Target, a putative antitermination protein Q from Escherichia coli: MRDIQMVLERWGAWAASGNTGVDYSPIAAGFKGLLPSTAKPRPACSDDDGLIIENCLTRLKKKKPDEYSLLVAHYLLRISKRQIARTRKKSEKAIRIEMQIAEGFIDGCLSMLGVRLEMDDWLPKKVKND

Starting design, a 64-residue minibinder: QKSVEDQIESVKIIYNLMKEFMEYLLEEAKKEGDEKEEKKVEESMYKGRKNFIEALAEIIKKAQ

Structure prediction before any mutation:
Amino acid sequence: MRDIQMVLERWGAWAASGNTGVDYSPIAAGFKGLLPSTAKPRPACSDDDGLIIENCLTRLKKKKPDEYSLLVAHYLLRISKRQIARTRKKSEKAIRIEMQIAEGFIDGCLSMLGVRLEMDDWLPKKVKND
Amino acid sequence: QKSVEDQIESVKIIYNLMKEFMEYLLEEAKKEGDEKEEKKVEESMYKGRKNFIEALAEIIKKAQ
């Protein structure tokens, strides 16, 4: 079973470097010092994997834009689930549930496409318990 | 690849998320009475808005 959180972590790193066809760096520069930042680069997925995941995210954006924005806030902008909850005046549990639904949508898209990601050979897999 | 409309929508989503988070930080700074942090957040929101407008202009310019 794919670790969708690790997949989206690597997508976020890939997307933050401007690989989505839209350069978000100038917008982020205006908020420099106030957004969560890393002093070190985080590992990104390949361009091929990034484009596949981006297509799935575009599908989510069209159907459930609020859930898409949660994935972007957490995985692209690196805002914690607690900070998102505080920002939106919701419980952290509610944000975790909505995040899991959004993650499941992307995982489902990847499964329905029958796509094997390059990172699937590198990332540890999870075993789902009933 | 992505249409001009899709690019604009993506930039708007990112900006609105950053703005939402900055508004939260501003609210927290005011509650703490931290005037230094309050001014820092306000300056960042101004710069972020300017850069957002410039990003939109660049998308439109490249489409022409």
């Amino acid at each position: 079973m794919r670790d969708i959180q690790m997949v989206l972590e690597r997508w976020g790193a890939w997307a933050a470097s401007g690989n989505t066809g839209v350069d978000y760096s100038p917008i982020a520069a205006g908020f420099k010092g106030l957004l969560p930042s890393t002093a070190k680069p985080r590992p990104a997925c390949s361009d091929d994997d990034g484009l596949i995941i981006e297509n799935c995210l575009t599908r989510l954006k069209k159907k459930k834009p609020d859930e898409y924005s949660l994935l972007v806030a957490h995985y692209l902008l690196r805002i914690s689930k607690r900070q998102i909850a505080r920002t939106r005046k919701k419980s952290e549990k509610a944000i975790r549930i909505e995040m899991q639904i959004a993650e499941g949508f992307i995982d489902g898209c990847l499964s329905m496409l029958g796509v094997r990601l390059e990172m699937d050979d590198w990332l540890p897999k999870k075993v789902k318990n009933d | 690849q992505k249409s001009v409309e899709d690019q604009i929508e993506s930039v708007k989503i990112i900006y609105n998320l950053m703005k939402e988070f900055m508004e939260y930080l501003l609210e927290e700074a005011k509650k703490e009475g931290d005037e230094k942090e309050e001014k820092k957040v306000e300056e960042s929101m101004y710069k972020g808005r300017k850069n957002f407008i410039e990003a939109l202009a660049e998308i439109i310019k490249k489409a022409q």

The site on the target combines a nonpolar surface, including I27, F31, L34, L35, V72, L77 and I79, with charged residues such as E54, K61, R86 and R88. The binder's first helix supplies most of the starting contacts, and its second helix meets target P26 and L34. All structures and changes in binding described here come from computation, not experiment.

Round 1 combines S10G, I13K, L25Q and M45Q. In simulations of the complex, this variant binds far less favorably than the starting design. It has no reliable modelled placement, so its new contacts are unknown. In the starting design, S10 hydrogen-bonds to target K61, and I13 rests against target K61 and Y68. Glycine may weaken the helix and lysine may repel K61, but neither effect is isolated.

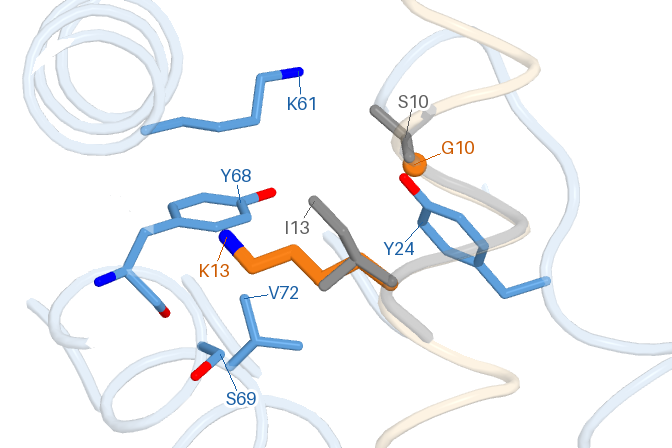
I13K and S10G, overlaid on the earlier design's pose near target K61 and Y68, with old side chains gray, new ones orange and target residues blue. Only one of the repeated predictions is pictured each time, with dashes for its possible hydrogen bonds; the text follows the consensus of the predictions, so the two can differ.

Round 2 makes V11L, I13Y, L17W and M45R. Following these mutations, the binder is predicted to bind much more weakly, and its position on the target is uncertain. Binder L17 originally fits among target S69, V72, A73 and L77. Tryptophan there and tyrosine one turn away may be too bulky, although the other mutations could contribute.

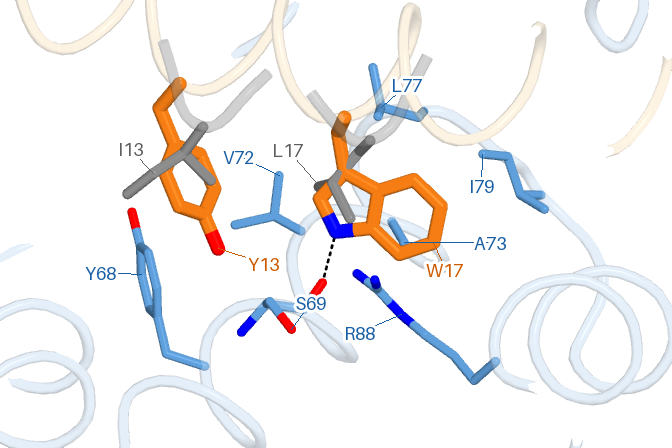
L17W and I13Y beside target Y68, S69, V72, A73 and L77.

Round 3 tests E20D, and predicted affinity stays about level. Binder E20 lies against target T87 and forms a salt bridge with R88. The shorter aspartate loses the bridge and only grazes T87, suggesting that this exact pairing is dispensable. The starting design is retained.

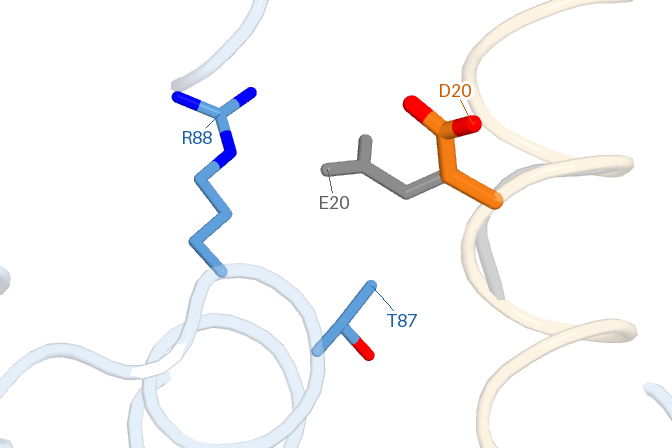
E20D beside target T87 and R88.

Round 4 evaluates Q7F, V11Y, E20N and V41M, and the prediction is strongly unfavorable. No dependable bound arrangement emerges. Binder V11 originally touches target I27, and V41 touches target L34. Larger side chains could crowd these contacts, but their effects cannot be separated from the added ring at position 7 or the lost charge at 20.

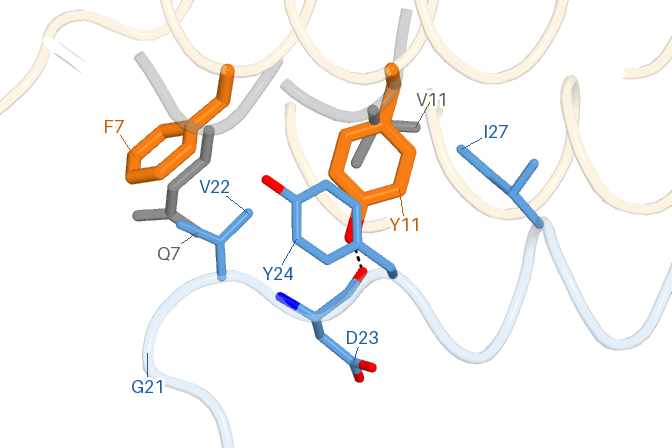
V11Y and Q7F near target V22, Y24 and I27.

Round 5 makes G48T, and the variant is expected to bind better. Glycine in the binder's second helix only skims target F31, whereas threonine lightly touches I27, G30 and F31. Elsewhere, binder N51 gains contact with target I27, and E9 forms a salt bridge with target K61. A small side chain may fill spare room or steady the helix. This variant becomes the best design so far.

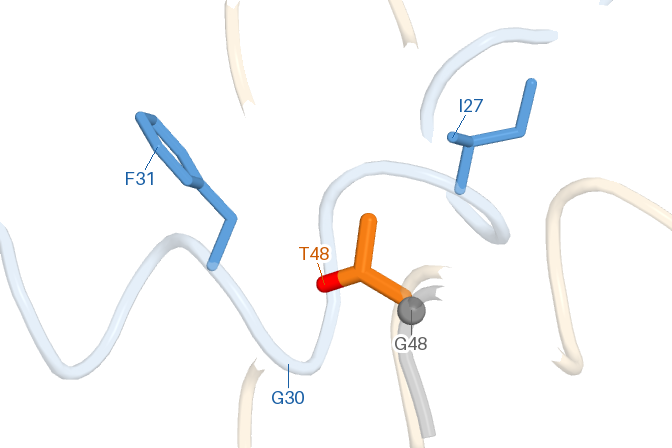
G48T beside target I27, G30 and F31.

Round 6 introduces K2F, Q7L, Y24L and I59V. Here predicted binding drops sharply against the best design so far. Binder F2 touches target E54 and N55 but cannot keep the lysine's salt bridge to E54, and V59 loses isoleucine's contact with target V22. Both new leucines keep their predecessors' partners. The lost charge pair and reduced packing are possible causes, neither tested alone.

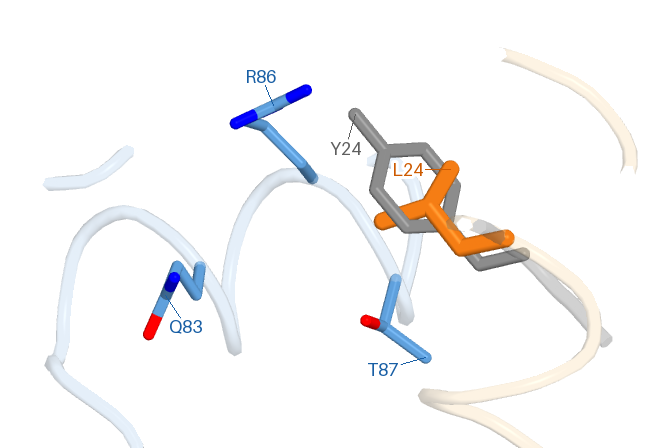
Y24L beside target Q83, R86 and T87.

Round 7 combines E9D, M18L, E20S and I59W. The modelled variant binds far less favorably than the best design so far. Binder D9 and S20 lose the glutamates' salt bridges to target K61 and R88. L18 keeps target I27, F31 and L77 but loses A28, and position 59 shifts from target V22 to D23. Several small losses may add up, despite new polar contacts from binder D6 and S10.

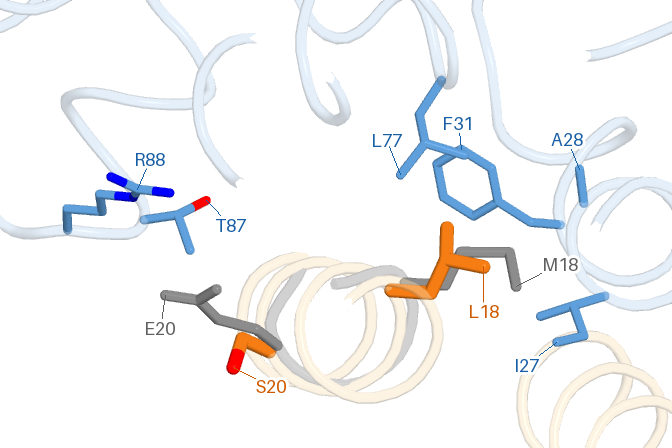
M18L and E20S with target I27, A28, F31, L77, T87 and R88.

Round 8 makes Y24F, after which the binder is predicted to bind about as strongly as before. Either ring at this binder position lies against target R86 and T87, so the tyrosine hydroxyl appears to add little. The mutation is not adopted in this round.

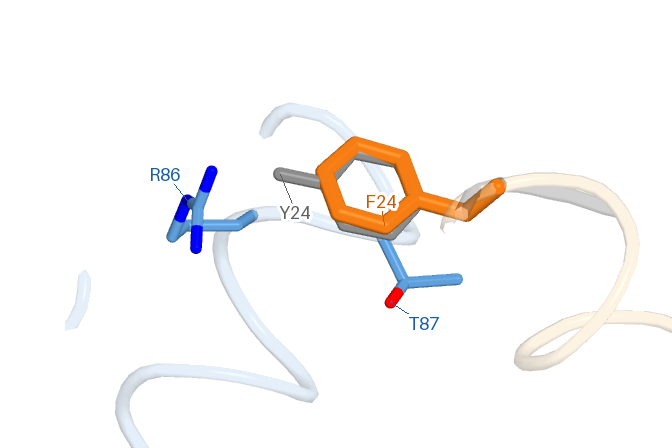
Y24F beside target R86 and T87.

Round 9 tests V41I, and computed affinity is essentially unchanged. Valine and isoleucine both make only glancing contact with target L34, so the extra carbon seems to find little to cover. The binder keeps V41.

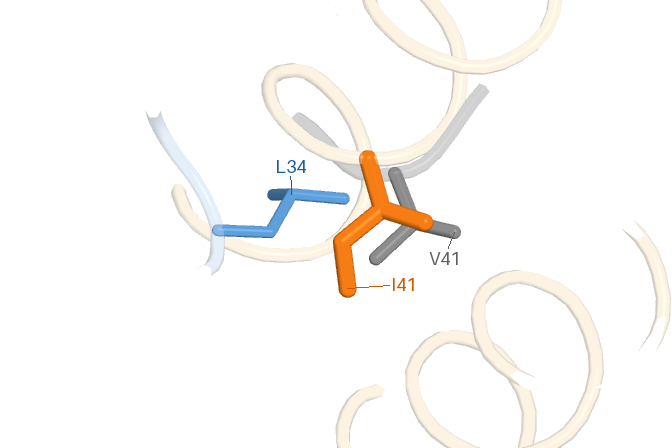
V41I beside target L34.

Round 10 evaluates S10D, and the predicted effect is favorable. In the best design so far, binder S10 only brushes target Y24. Aspartate forms a salt bridge with target K61, and this charge pairing probably accounts for the gain. S10D is carried forward alongside G48T.

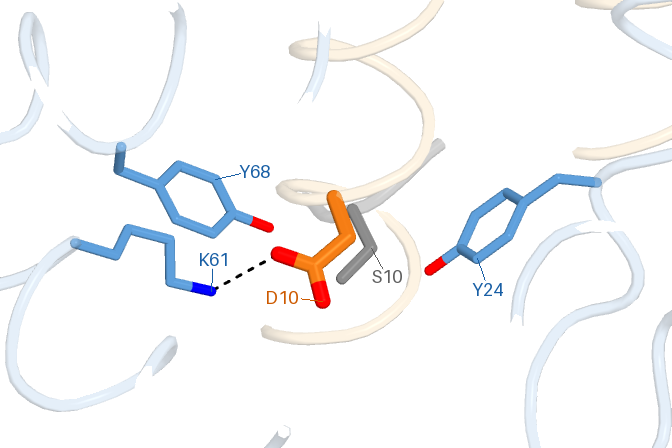
S10D near target Y24, K61 and Y68.

Round 11 makes I14V, and the variant is expected to bind about equally well. Binder I14 contacts target Y24, L76 and L77, while the smaller valine keeps Y24 and L77. The contact with L76 therefore seems expendable. The best design so far is unchanged.

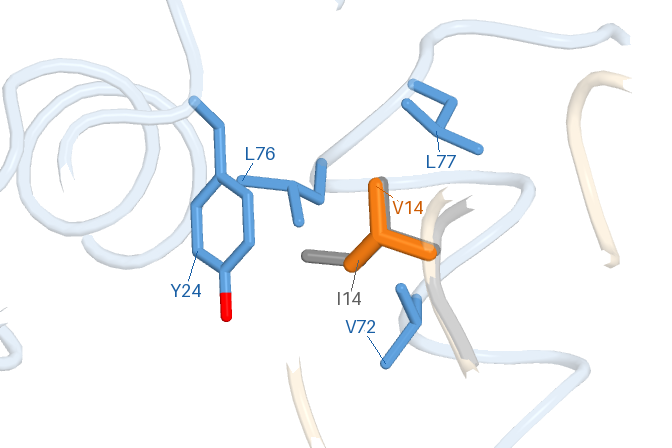
I14V among target Y24, V72, L76 and L77.

Round 12 introduces M22H, which lowers predicted binding. Binder M22 spans target F31 and L34, but histidine reaches only F31. A rigid, more polar ring probably suits this nonpolar patch less well than a flexible methionine, and packing gained elsewhere along the helix does not compensate.

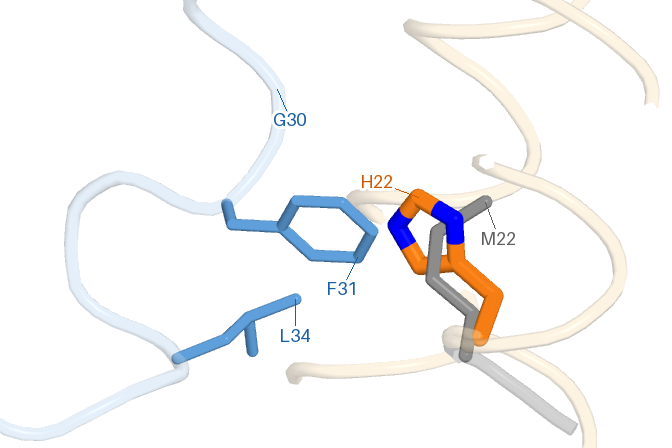
M22H near target G30, F31 and L34.

Round 13 combines E9F, E20M, Y24L and K40H. In simulations, this variant binds far less favorably than the best design so far. Binder M20 keeps target T87 but loses R88, and H40 trades packing against target L34 for a hydrogen bond to the G33 backbone. F9 leans on target K61, while L24 retains R86 and T87. Removing acids near basic target residues may hurt. Y24L also appears in round 6, but its own effect is unresolved.

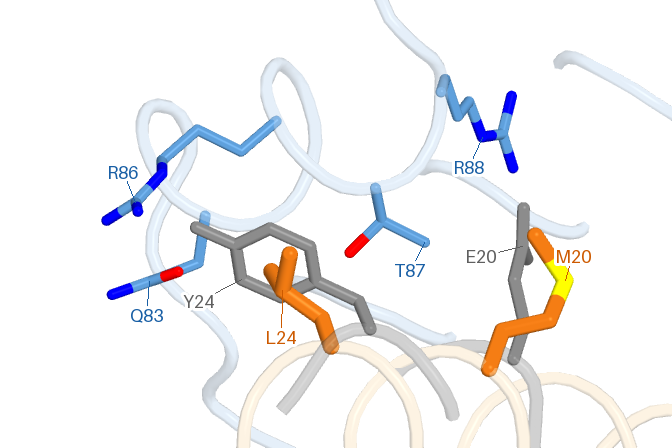
Y24L and E20M beside target R86, T87 and R88.

Round 14 makes E9S, and the binder is predicted to bind as strongly as before. Binder E9 makes only slight contact with target K61 at this stage, whereas serine hydrogen-bonds to it. With binder D10 already paired to that lysine, another polar partner may add little. E9 is retained.

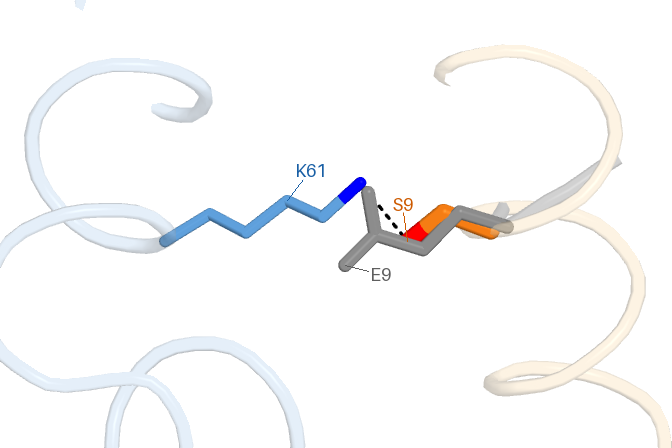
E9S beside target K61.

Round 15 tests V11T, F21H, E27Q and S44H, and predicted affinity falls. Binder T11 loosens the contact with target I27, H21 loses target L35, and Q27 gives up a salt bridge to target K89. H44 keeps serine's hydrogen bond to the target G30 backbone and adds packing. Greater polarity at positions 11 and 21 is a plausible, though unisolated, cause.

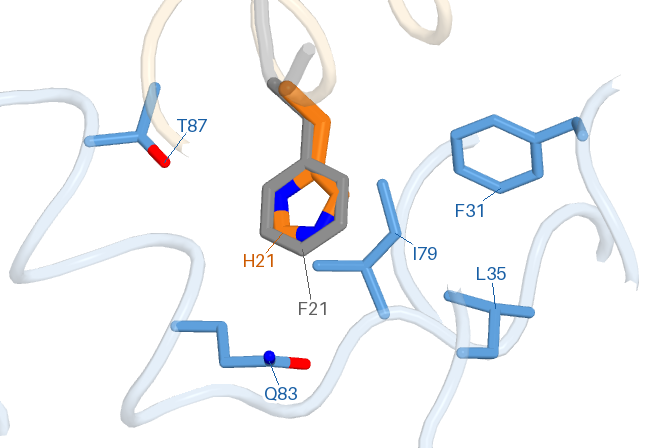
F21H among target F31, L35, I79 and Q83.

Round 16 evaluates F21K, and the prediction is strongly unfavorable. Binder F21 sits against target F31, L35, I79 and Q83, while lysine keeps only F31 and Q83. The large loss likely reflects both missing hydrophobic contact and the cost of placing a charge among nonpolar side chains.

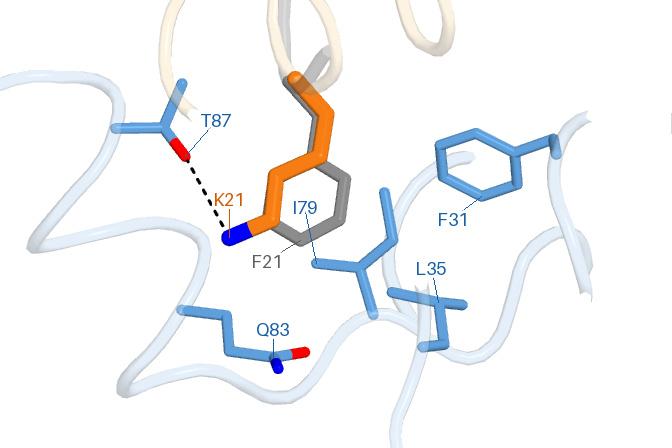
F21K among target F31, L35, I79 and Q83.

Round 17 combines K12T, I14V, F21I and Y24F, and the variant is expected to bind better. Binder I21 keeps target F31, L35 and I79 and exchanges Q83 for T87, showing that these contacts do not need a ring. V14 and F24 make the same contacts as in their neutral single tests, and position 12 has no steady target contact before or after. F21I is a plausible contributor, but K12T or the combination could be responsible. All four mutations are carried forward.

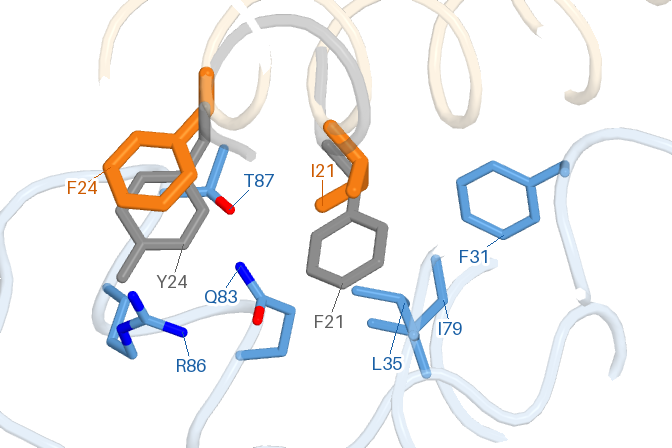
F21I and Y24F with target F31, L35, I79, R86 and T87.

Round 18 introduces I13V, M22L, F24W and T48M. Here predicted binding holds steady against the best design so far. Binder V13 adds target S69 and V72 to its contact with Y68, W24 adds target Q83, and M48 settles against target I27. L22 loses target L34, and binder K40 loses its hydrogen bond to the target backbone. Gains and losses may cancel, and the set is not adopted.

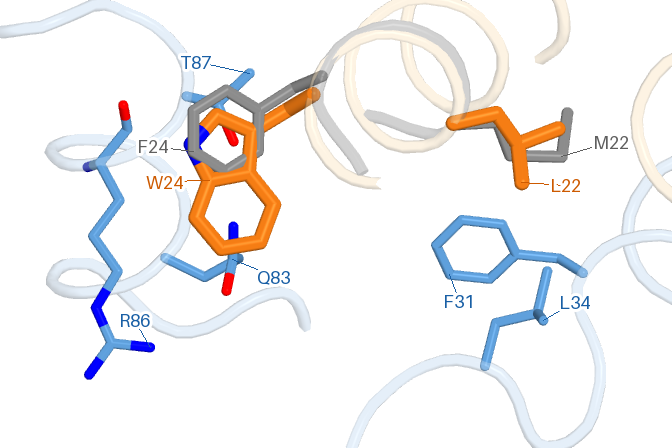
F24W and M22L near target F31, L34, Q83, R86 and T87.

Round 19 makes E37Y, and the modelled variant binds about as favorably as the best design so far. Binder E37 has no stable partner on the target, whereas tyrosine hydrogen-bonds to the backbone of target L34. Binder I21 meanwhile loses contact with target L35, which may offset the new bond. E37 is retained.

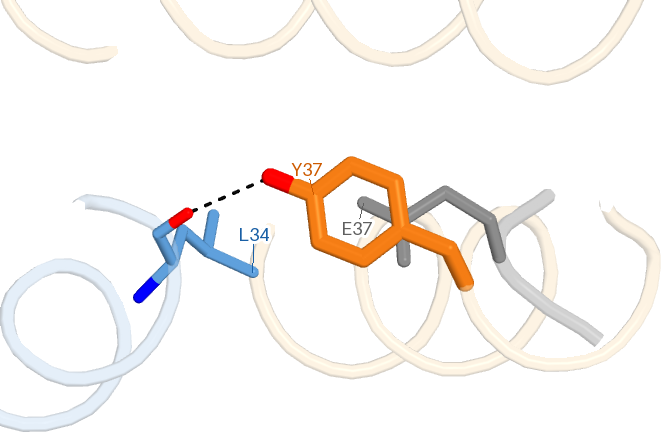
E37Y beside target L34.

The best design overall comes from round 17 and carries S10D, K12T, I14V, F21I, Y24F and G48T. It is predicted to bind far better than the starting design, with a confidently modelled interface.

Final design: QKSVEDQIEDVTIVYNLMKEIMEFLLEEAKKEGDEKEEKKVEESMYKTRKNFIEALAEIIKKAQ

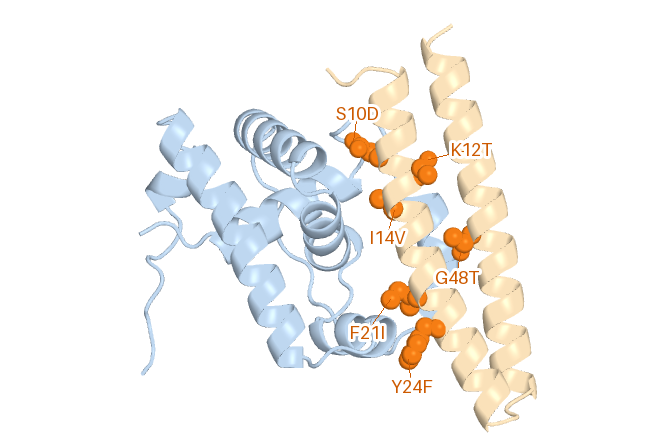
The whole final complex, with the target pale blue, the binder pale orange and side chains that differ from the start shown as orange spheres.

For this target, the predictions favor a continuous nonpolar face on the binder's first helix. Binder V11 and V14 cover target Y24, I13 meets Y68, and L17 sits against V72, A73 and L77. Binder M18, I21, M22 and L25 together cover target I27, F31, L34, L35 and I79. Position 21 suits isoleucine or phenylalanine, position 14 accepts valine or isoleucine, and position 24 accepts tyrosine or phenylalanine against target R86 and T87.

Around this face, the predictions favor aspartate at binder position 10, opposite target K61, and threonine over glycine at 48, near target I27 and F31. Binder K2, E9, E20 and E28 also pair with target charges, although positions 9 and 20 each tolerate a shorter polar residue. On the second helix, K40, S44 and N51 hydrogen-bond to the target backbone.

The clearest changes to avoid, by prediction, are lysine at binder position 21 and histidine at 22, both of which put polarity against the surface around target F31. Large aromatic residues at 11, 13 and 17 and leucine at 24 also warrant caution, though they appear only in combined mutations. An added hydrogen bond, as at 9 or 37, does not by itself improve predicted binding.